The target is an HxlR family transcriptional regulator from Streptomyces.

Target sequence: MTRERAQDPNVCGVTAAIAVIDGKWKTVLLWVLESGPHRPAELRRRLPGLSEKVLTQALREMETDGLVHREVHDVLPLKTVYSLTDFGRELSEALAPLSDWGHRRLEKMAAP

Starting minibinder sequence: MKLSKDEVKEIIKEAAEERIEEKNLDEEEIEIIEDFAEDLAEFLDYVEVPEFADYIGEAIDKFKENENGELYEVAKAVYEKLANQ

The two are predicted to dock like this:
């Protein structure tokens, strides 16, 4: 029964979901964007340690995966704004119980 | 002679940082500069360097006309740094 022991990541729903949020920054970006649209500099101010190159790459991947929407408001001066799509908001909501579990684990690790 | 996108991104960063280091800027002015510089750096992922240079030239003219002193100075600094390459 080798099929029961081997899973193709593209078939498992949890594995597929994790693949679109893999890496340090995508879950945090979803969380920040829950509060509303943000310019790239606003995201970096809220997320110390996030470089311009890493932010741009993460946002492009999230846009490709249908999680965020990029809108260019004006050209002079250039103003670009990112927001969650409906699909991105659905994923963010689905992550809430997992976030709660993670916070409880952190509290357990900090207890004397 | 030919600048890469990464080299232009460094020029943008240098121009913004030099302007921000002036001690007479308040937090709002600093954020305006940071917002613009970040959008410029991202713009280079969507256009080539010649098109970026054309944008900077147009921005200088618009910002000078609108008396947007901090964005004008950043755009001018970027333009001058590009011209010195």
């Amino acid at each position: 029964m080798t099929r029961e022991r081997a899973q193709d990541p593209n078939v498992c729903g949890v594995t597929a979901a994790i693949a679109v949020i893999d890496g340090k920054w995508k879950t945090v970006l979803l969380w920040v964007l829950e509060s509303g649209p943000h310019r790239p500099a606003e995201l970096r101010r809220r997320l110390p340690g996030l470089s311009e190159k890493v932010l741009t790459q993460a946002l492009r991947e999230m846009e490709t995966d249908g999680l965020v929407h990029r809108e260019v408001h004006d050209v002079l001066p250039l103003k670009t704004v990112y927001s969650l799509t409906d699909f991105g908001r659905e994923l963010s909501e689905a992550l809430a119980p997992l976030s709660d579990w993670g916070h409880r684990r952190l509290e357990k690790m900090a207890a004397p | 002679m030919k600048l890469s996108k990464d080299e232009v991104k460094e020029i943008i960063k240098e121009a913004a940082e030099e302007r921000i280091e002036e001690k007479n800027l308040d937090e709002e002015e600093i954020e305006i500069i940071e917002d613009f510089a970040e959008d410029l750096a991202e713009f280079l992922d969507y256009v080539e360097v010649p098109e970026f240079a054309d944008y900077i030239g147009e921005a200088i003219d618009k910002f000078k006309e609108n008396e947007n002193g901090e964005l004008y100075e950043v755009a001018k600094a970027v333009y001058e740094k590009l011209a010195n390459q």

All structures and binding effects described here are predicted by computation, not measured.

The starting design is the first template, and each mutant is compared with the best design so far. Binder Glu38 forms a salt bridge with target Arg44 and touches Pro40, Ala41 and Glu52, while binder Phe63 rests on target Pro77. What do p.Glu38His and p.Phe63Val do together?

Prediction: The mutant ranks lower, with no reliable placement on the target. Losing either the charge or the phenyl ring could be responsible.

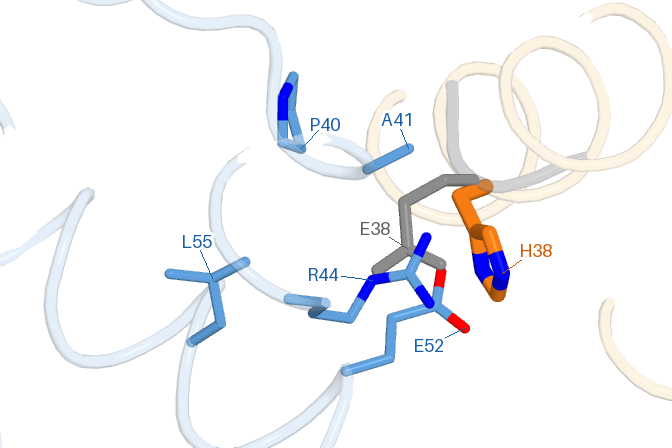
Binder p.Glu38His near target Pro40, Ala41, Arg44 and Glu52, with the old side chain gray, the new one orange and target residues blue. Only one of the repeated predictions is pictured each time, with dashes for its possible hydrogen bonds; a bond that most other predictions lack is treated as absent in the text.

What if p.Glu38Tyr alone replaces that partner of target Arg44?

Prediction: The substitution is computed to be unfavorable, and its contacts are uncertain. In this template, tyrosine may not make up for the lost salt bridge.

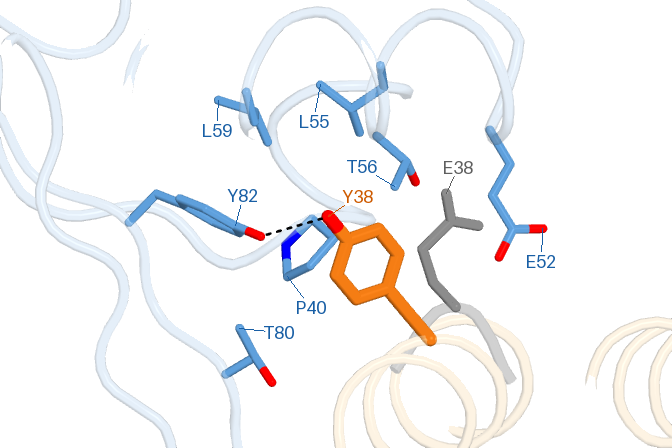
Binder p.Glu38Tyr near target Pro40, Glu52, Thr56 and Tyr82.

Binder Tyr55, in helix 3, lies against target loop residues Val75 and Leu76 and hydrogen-bonds to the backbone of Val75 and Leu78. How does p.Tyr55Met fare?

Prediction: Weaker binding is expected. No dependable pose emerges, but methionine lacks the hydroxyl that probably secures this loop.

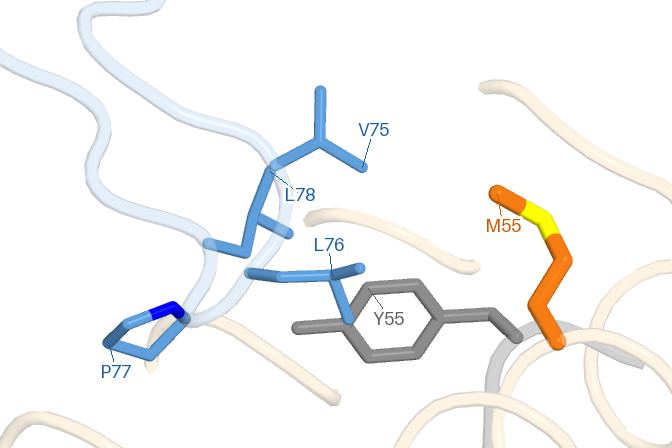
Binder p.Tyr55Met, overlaid on the template's pose, with target Val75 to Leu78.

Binder Glu34, in helix 2, pairs with target Arg45. What follows from p.Glu34Tyr?

Prediction: It ranks lower. The new contacts are unresolved, though a neutral ring presumably gives up the attraction to arginine.

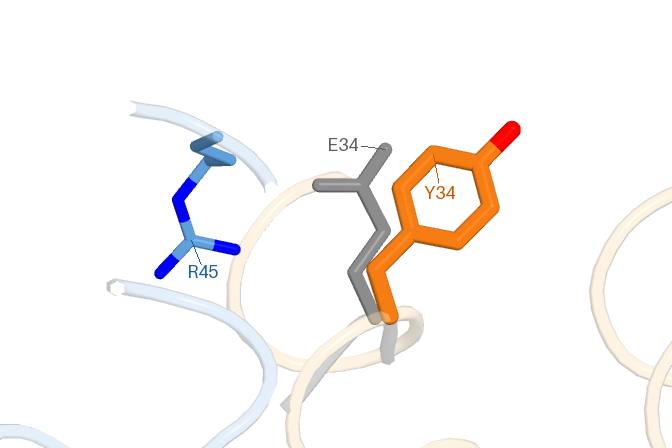
Binder p.Glu34Tyr, overlaid on the template's pose, with target Arg45.

Further along helix 2, binder Tyr46 leans on target Arg70. What is the effect of p.Tyr46Ala?

Prediction: The mutant is predicted to bind more weakly and cannot be placed with confidence. A methyl group likely offers the arginine too little surface.

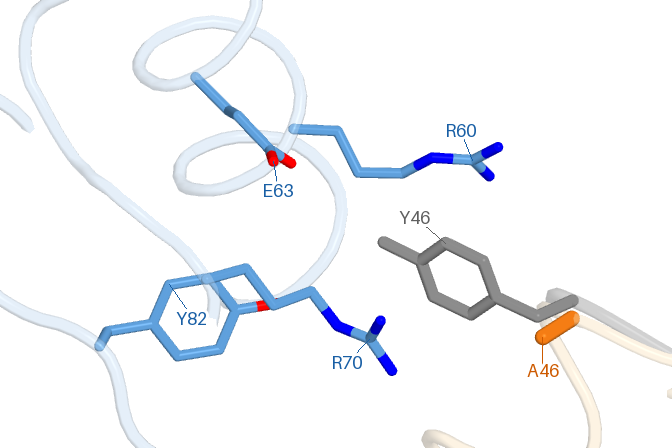
Binder p.Tyr46Ala, overlaid on the template's pose, with target Arg60, Glu63 and Arg70.

Binder Leu40 only grazes target Leu78, whereas binder Tyr55 hydrogen-bonds to that loop. What happens with p.Leu40Ile plus p.Tyr55Ile?

Prediction: The pair is computed to be unfavorable, leaving the pose uncertain. Loss of the tyrosine hydroxyl is again plausible, although a beta-branched residue at position 40 could also strain the binder's helix.

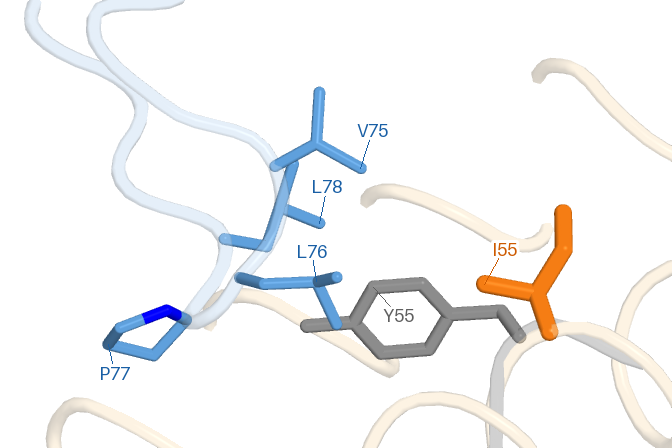
Binder p.Tyr55Ile, overlaid on the template's pose, with target Val75 to Leu78.

Binder Glu31, in helix 2, makes marginal contact with target Arg45. How does p.Glu31Pro compare?

Prediction: It ranks lower, without a trustworthy bound arrangement. Proline lacks a backbone amide hydrogen and may distort the helix that supplies most of the interface.

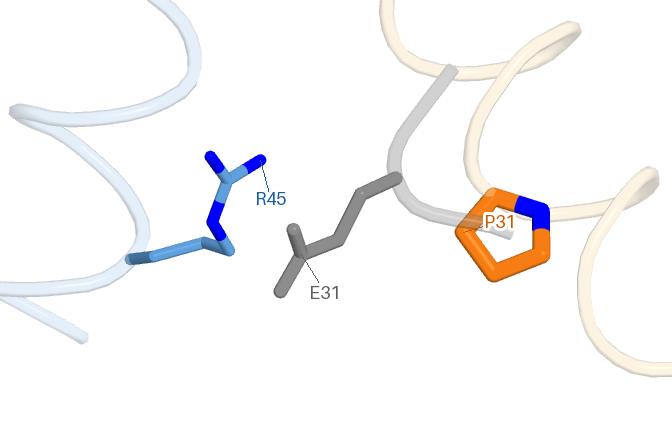
Binder p.Glu31Pro near target Arg45.

Binder Glu42 forms a salt bridge with target Arg70 and a hydrogen bond with target Tyr82, and binder Tyr46 touches the same arginine. What do p.Glu42Lys and p.Tyr46Met yield?

Prediction: Modelled binding is weaker, and the contacts are unclear. Lysine may repel Arg70, but its effect cannot be separated from removal of the ring.

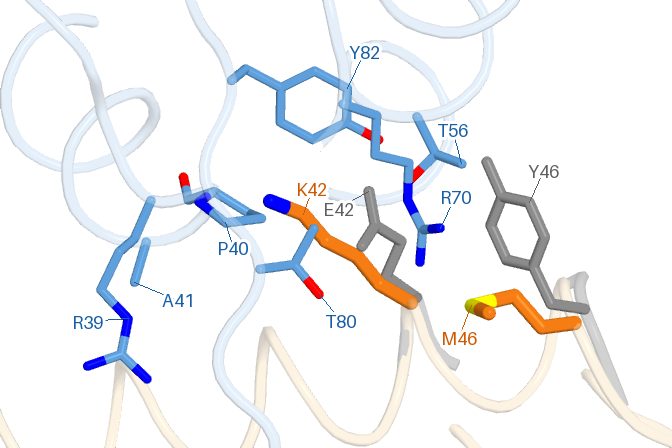
Binder p.Glu42Lys and p.Tyr46Met, overlaid on the template's pose, with target Pro40, Arg70 and Tyr82.

What if p.Tyr46Lys alone replaces the binder's ring beside target Arg70?

Prediction: This mutant ranks lower and has no well-defined pose. Together with the alanine result, it suggests that the ring matters; like charges may add a penalty.

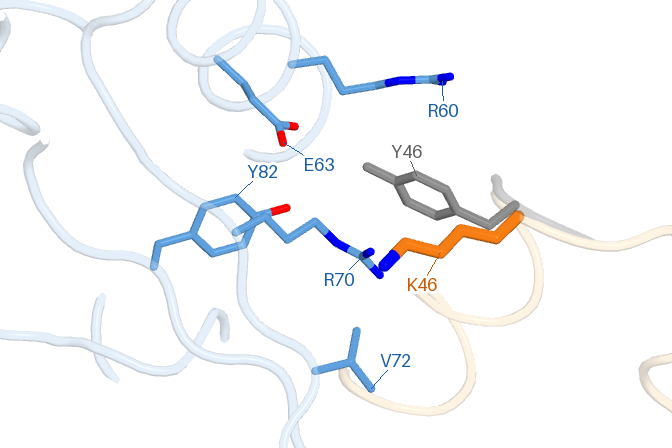
Binder p.Tyr46Lys, overlaid on the template's pose, with target Arg60, Glu63 and Arg70.

Binder Asp35, in helix 2, forms salt bridges with target Arg39 and Arg45. How does p.Asp35Tyr fare?

Prediction: It is computed to be unfavorable. Where the tyrosine settles is uncertain, but a small acid probably suits these positive neighbors better.

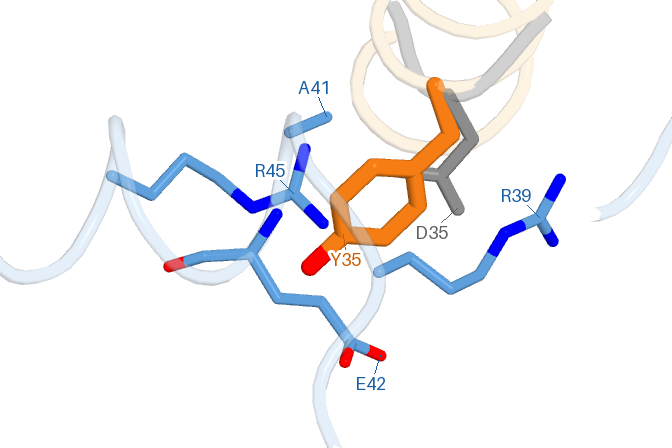
Binder p.Asp35Tyr, overlaid on the template's pose, with target Arg39 and Arg45.

From helix 1, binder Lys9 makes a salt bridge to target Glu52. What does p.Lys9Arg do?

Prediction: The mutant ranks lower, with no reliable pose. The charge is conserved, so the known contacts do not explain this result.

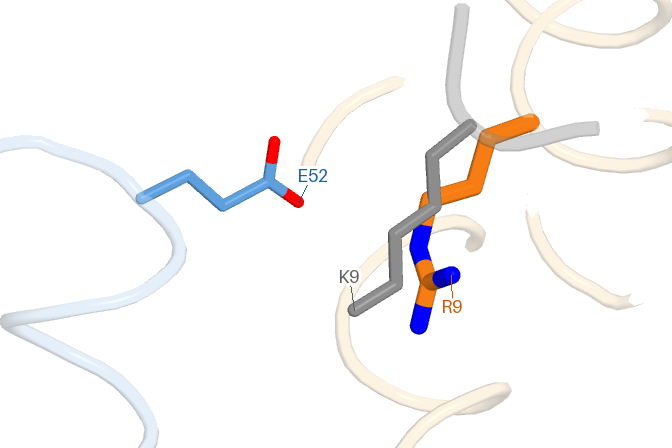
Binder p.Lys9Arg near target Glu52.

Binder Ala41, in helix 2, sits against target Glu52. What comes of p.Ala41Met?

Prediction: The mutant is predicted to bind more tightly and becomes the template. Met41 still touches Glu52, and its longer, flexible side chain may cover more of the glutamate's nonpolar stem.

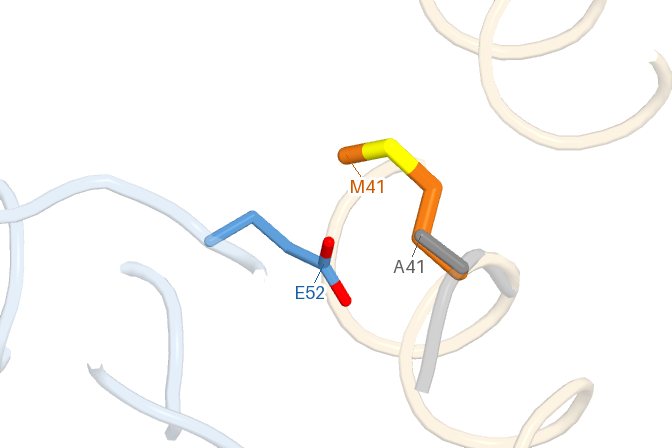
Binder p.Ala41Met near target Glu52.

In this template, binder Glu42 bonds with target Arg70 and Tyr82, and binder Phe63 contacts target Leu76 and Pro77. How do p.Glu42Val and p.Phe63Tyr perform?

Prediction: Together they rank lower, and their placement is doubtful. Valine cannot make the acid's polar bonds, though the added hydroxyl at position 63 could also contribute.

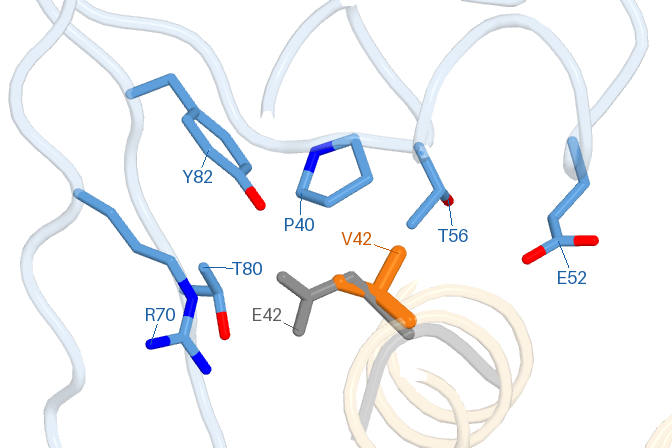
Binder p.Glu42Val near target Pro40, Arg70 and Tyr82.

Binder Asp35 pairs with target Arg39 and Arg45. Binder Asp39 also pairs with target Arg39, touches Leu78 and Lys79, and hydrogen-bonds to Thr80. What results from p.Asp35Glu with p.Asp39Val?

Prediction: The mutant ranks far lower, and no credible pose is found. Valine cannot sustain that polar network and glutamate may reach too far, but neither substitution is tested alone.

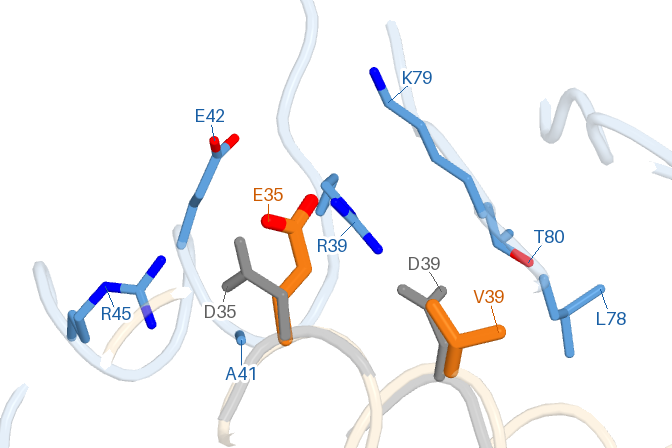
Binder p.Asp35Glu and p.Asp39Val, overlaid on the template's pose, with target Arg39, Arg45 and Thr80.

Binder Phe36, in helix 2, lies against target Pro77. What is the effect of p.Phe36Tyr?

Prediction: The substitution is computed to be favorable and is carried forward. Tyr36 keeps the ring against Pro77 and shows no new hydrogen bond, so the contacts leave the gain unexplained.

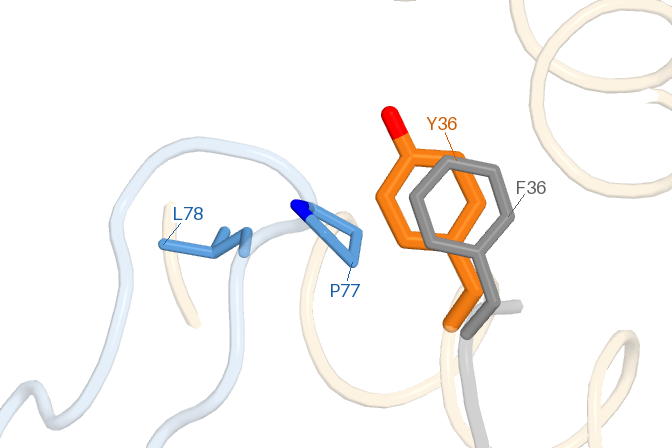
Binder p.Phe36Tyr near target Pro77 and Leu78.

Binder Glu42 now touches target Pro40 and Tyr82 while bonding with Arg70 and Tyr82. How does p.Glu42Asp compare?

Prediction: It ranks higher and becomes the template. Asp42 preserves all these contacts, perhaps with less flexibility to lose on binding. A preference for an acid would also fit the lysine and valine mutants.

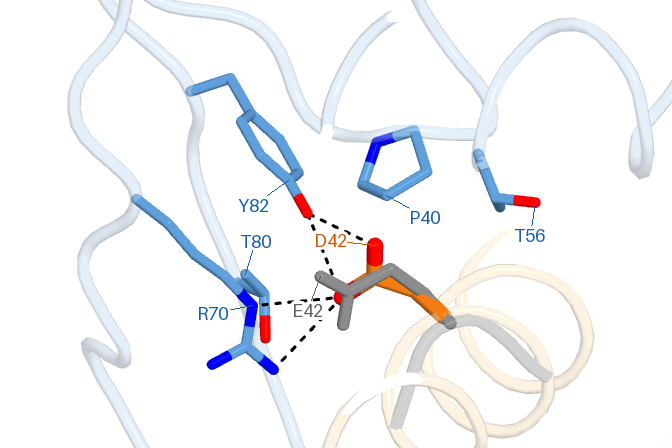
Binder p.Glu42Asp near target Pro40, Arg70 and Tyr82.

Binder Glu38 touches target Ala41 and pairs with Arg44, while binder Glu48, in a loop, has no persistent target contact. What do p.Glu38Tyr and p.Glu48Thr do together?

Prediction: Tighter binding is predicted, and both are kept. Tyr38 hydrogen-bonds to target Arg44 and nestles against Pro40, Ala41, Arg44 and Glu52. Elsewhere, binder Lys13 and Asp45 gain salt bridges to target Glu52 and Arg60, respectively, while binder Lys9 loses its packing against Glu52. Since p.Glu38Tyr alone ranks lower in the starting design, its effect may depend on the intervening substitutions or on Thr48; neither new residue can take sole credit.

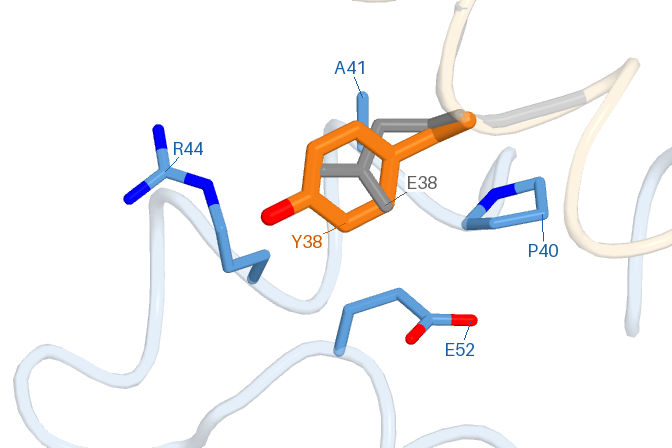
Binder p.Glu38Tyr near target Pro40, Ala41, Arg44 and Glu52.

This last mutant is the best overall, ranking far higher than the start and having a confidently modelled interface. It carries p.Phe36Tyr, p.Glu38Tyr, p.Ala41Met, p.Glu42Asp and p.Glu48Thr.

Final sequence: MKLSKDEVKEIIKEAAEERIEEKNLDEEEIEIIEDYAYDLMDFLDYVTVPEFADYIGEAIDKFKENENGELYEVAKAVYEKLANQ

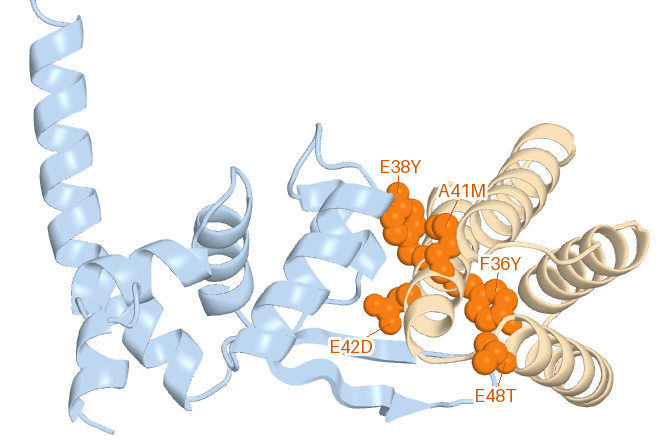
The final complex, with the target pale blue, the binder pale orange and side chains that differ from the start as orange spheres.

Against this target, the predictions favor an acidic helix facing the arginines: binder Glu34, Asp35 and Asp39 toward target Arg39 and Arg45, and binder Asp42 and Asp45 toward target Arg60 and Arg70. Around target Glu52, they favor methionine at binder position 41, lysines at 9 and 13 and, in the final context, tyrosine at 38.

They also favor tyrosine at binder position 46, beside target Arg70, and at 55, bonding to the backbone of the target's Val75 to Leu78 loop. Binder Phe43, Phe63 and Leu71 give that loop nonpolar cover, and tyrosine is preferred to phenylalanine at position 36. The predictions argue against removing the acids at 34, 35, 39 or 42 (the last two judged only from paired substitutions), replacing Tyr46 or Tyr55 with nonaromatic residues, or introducing proline at 31 or arginine at 9.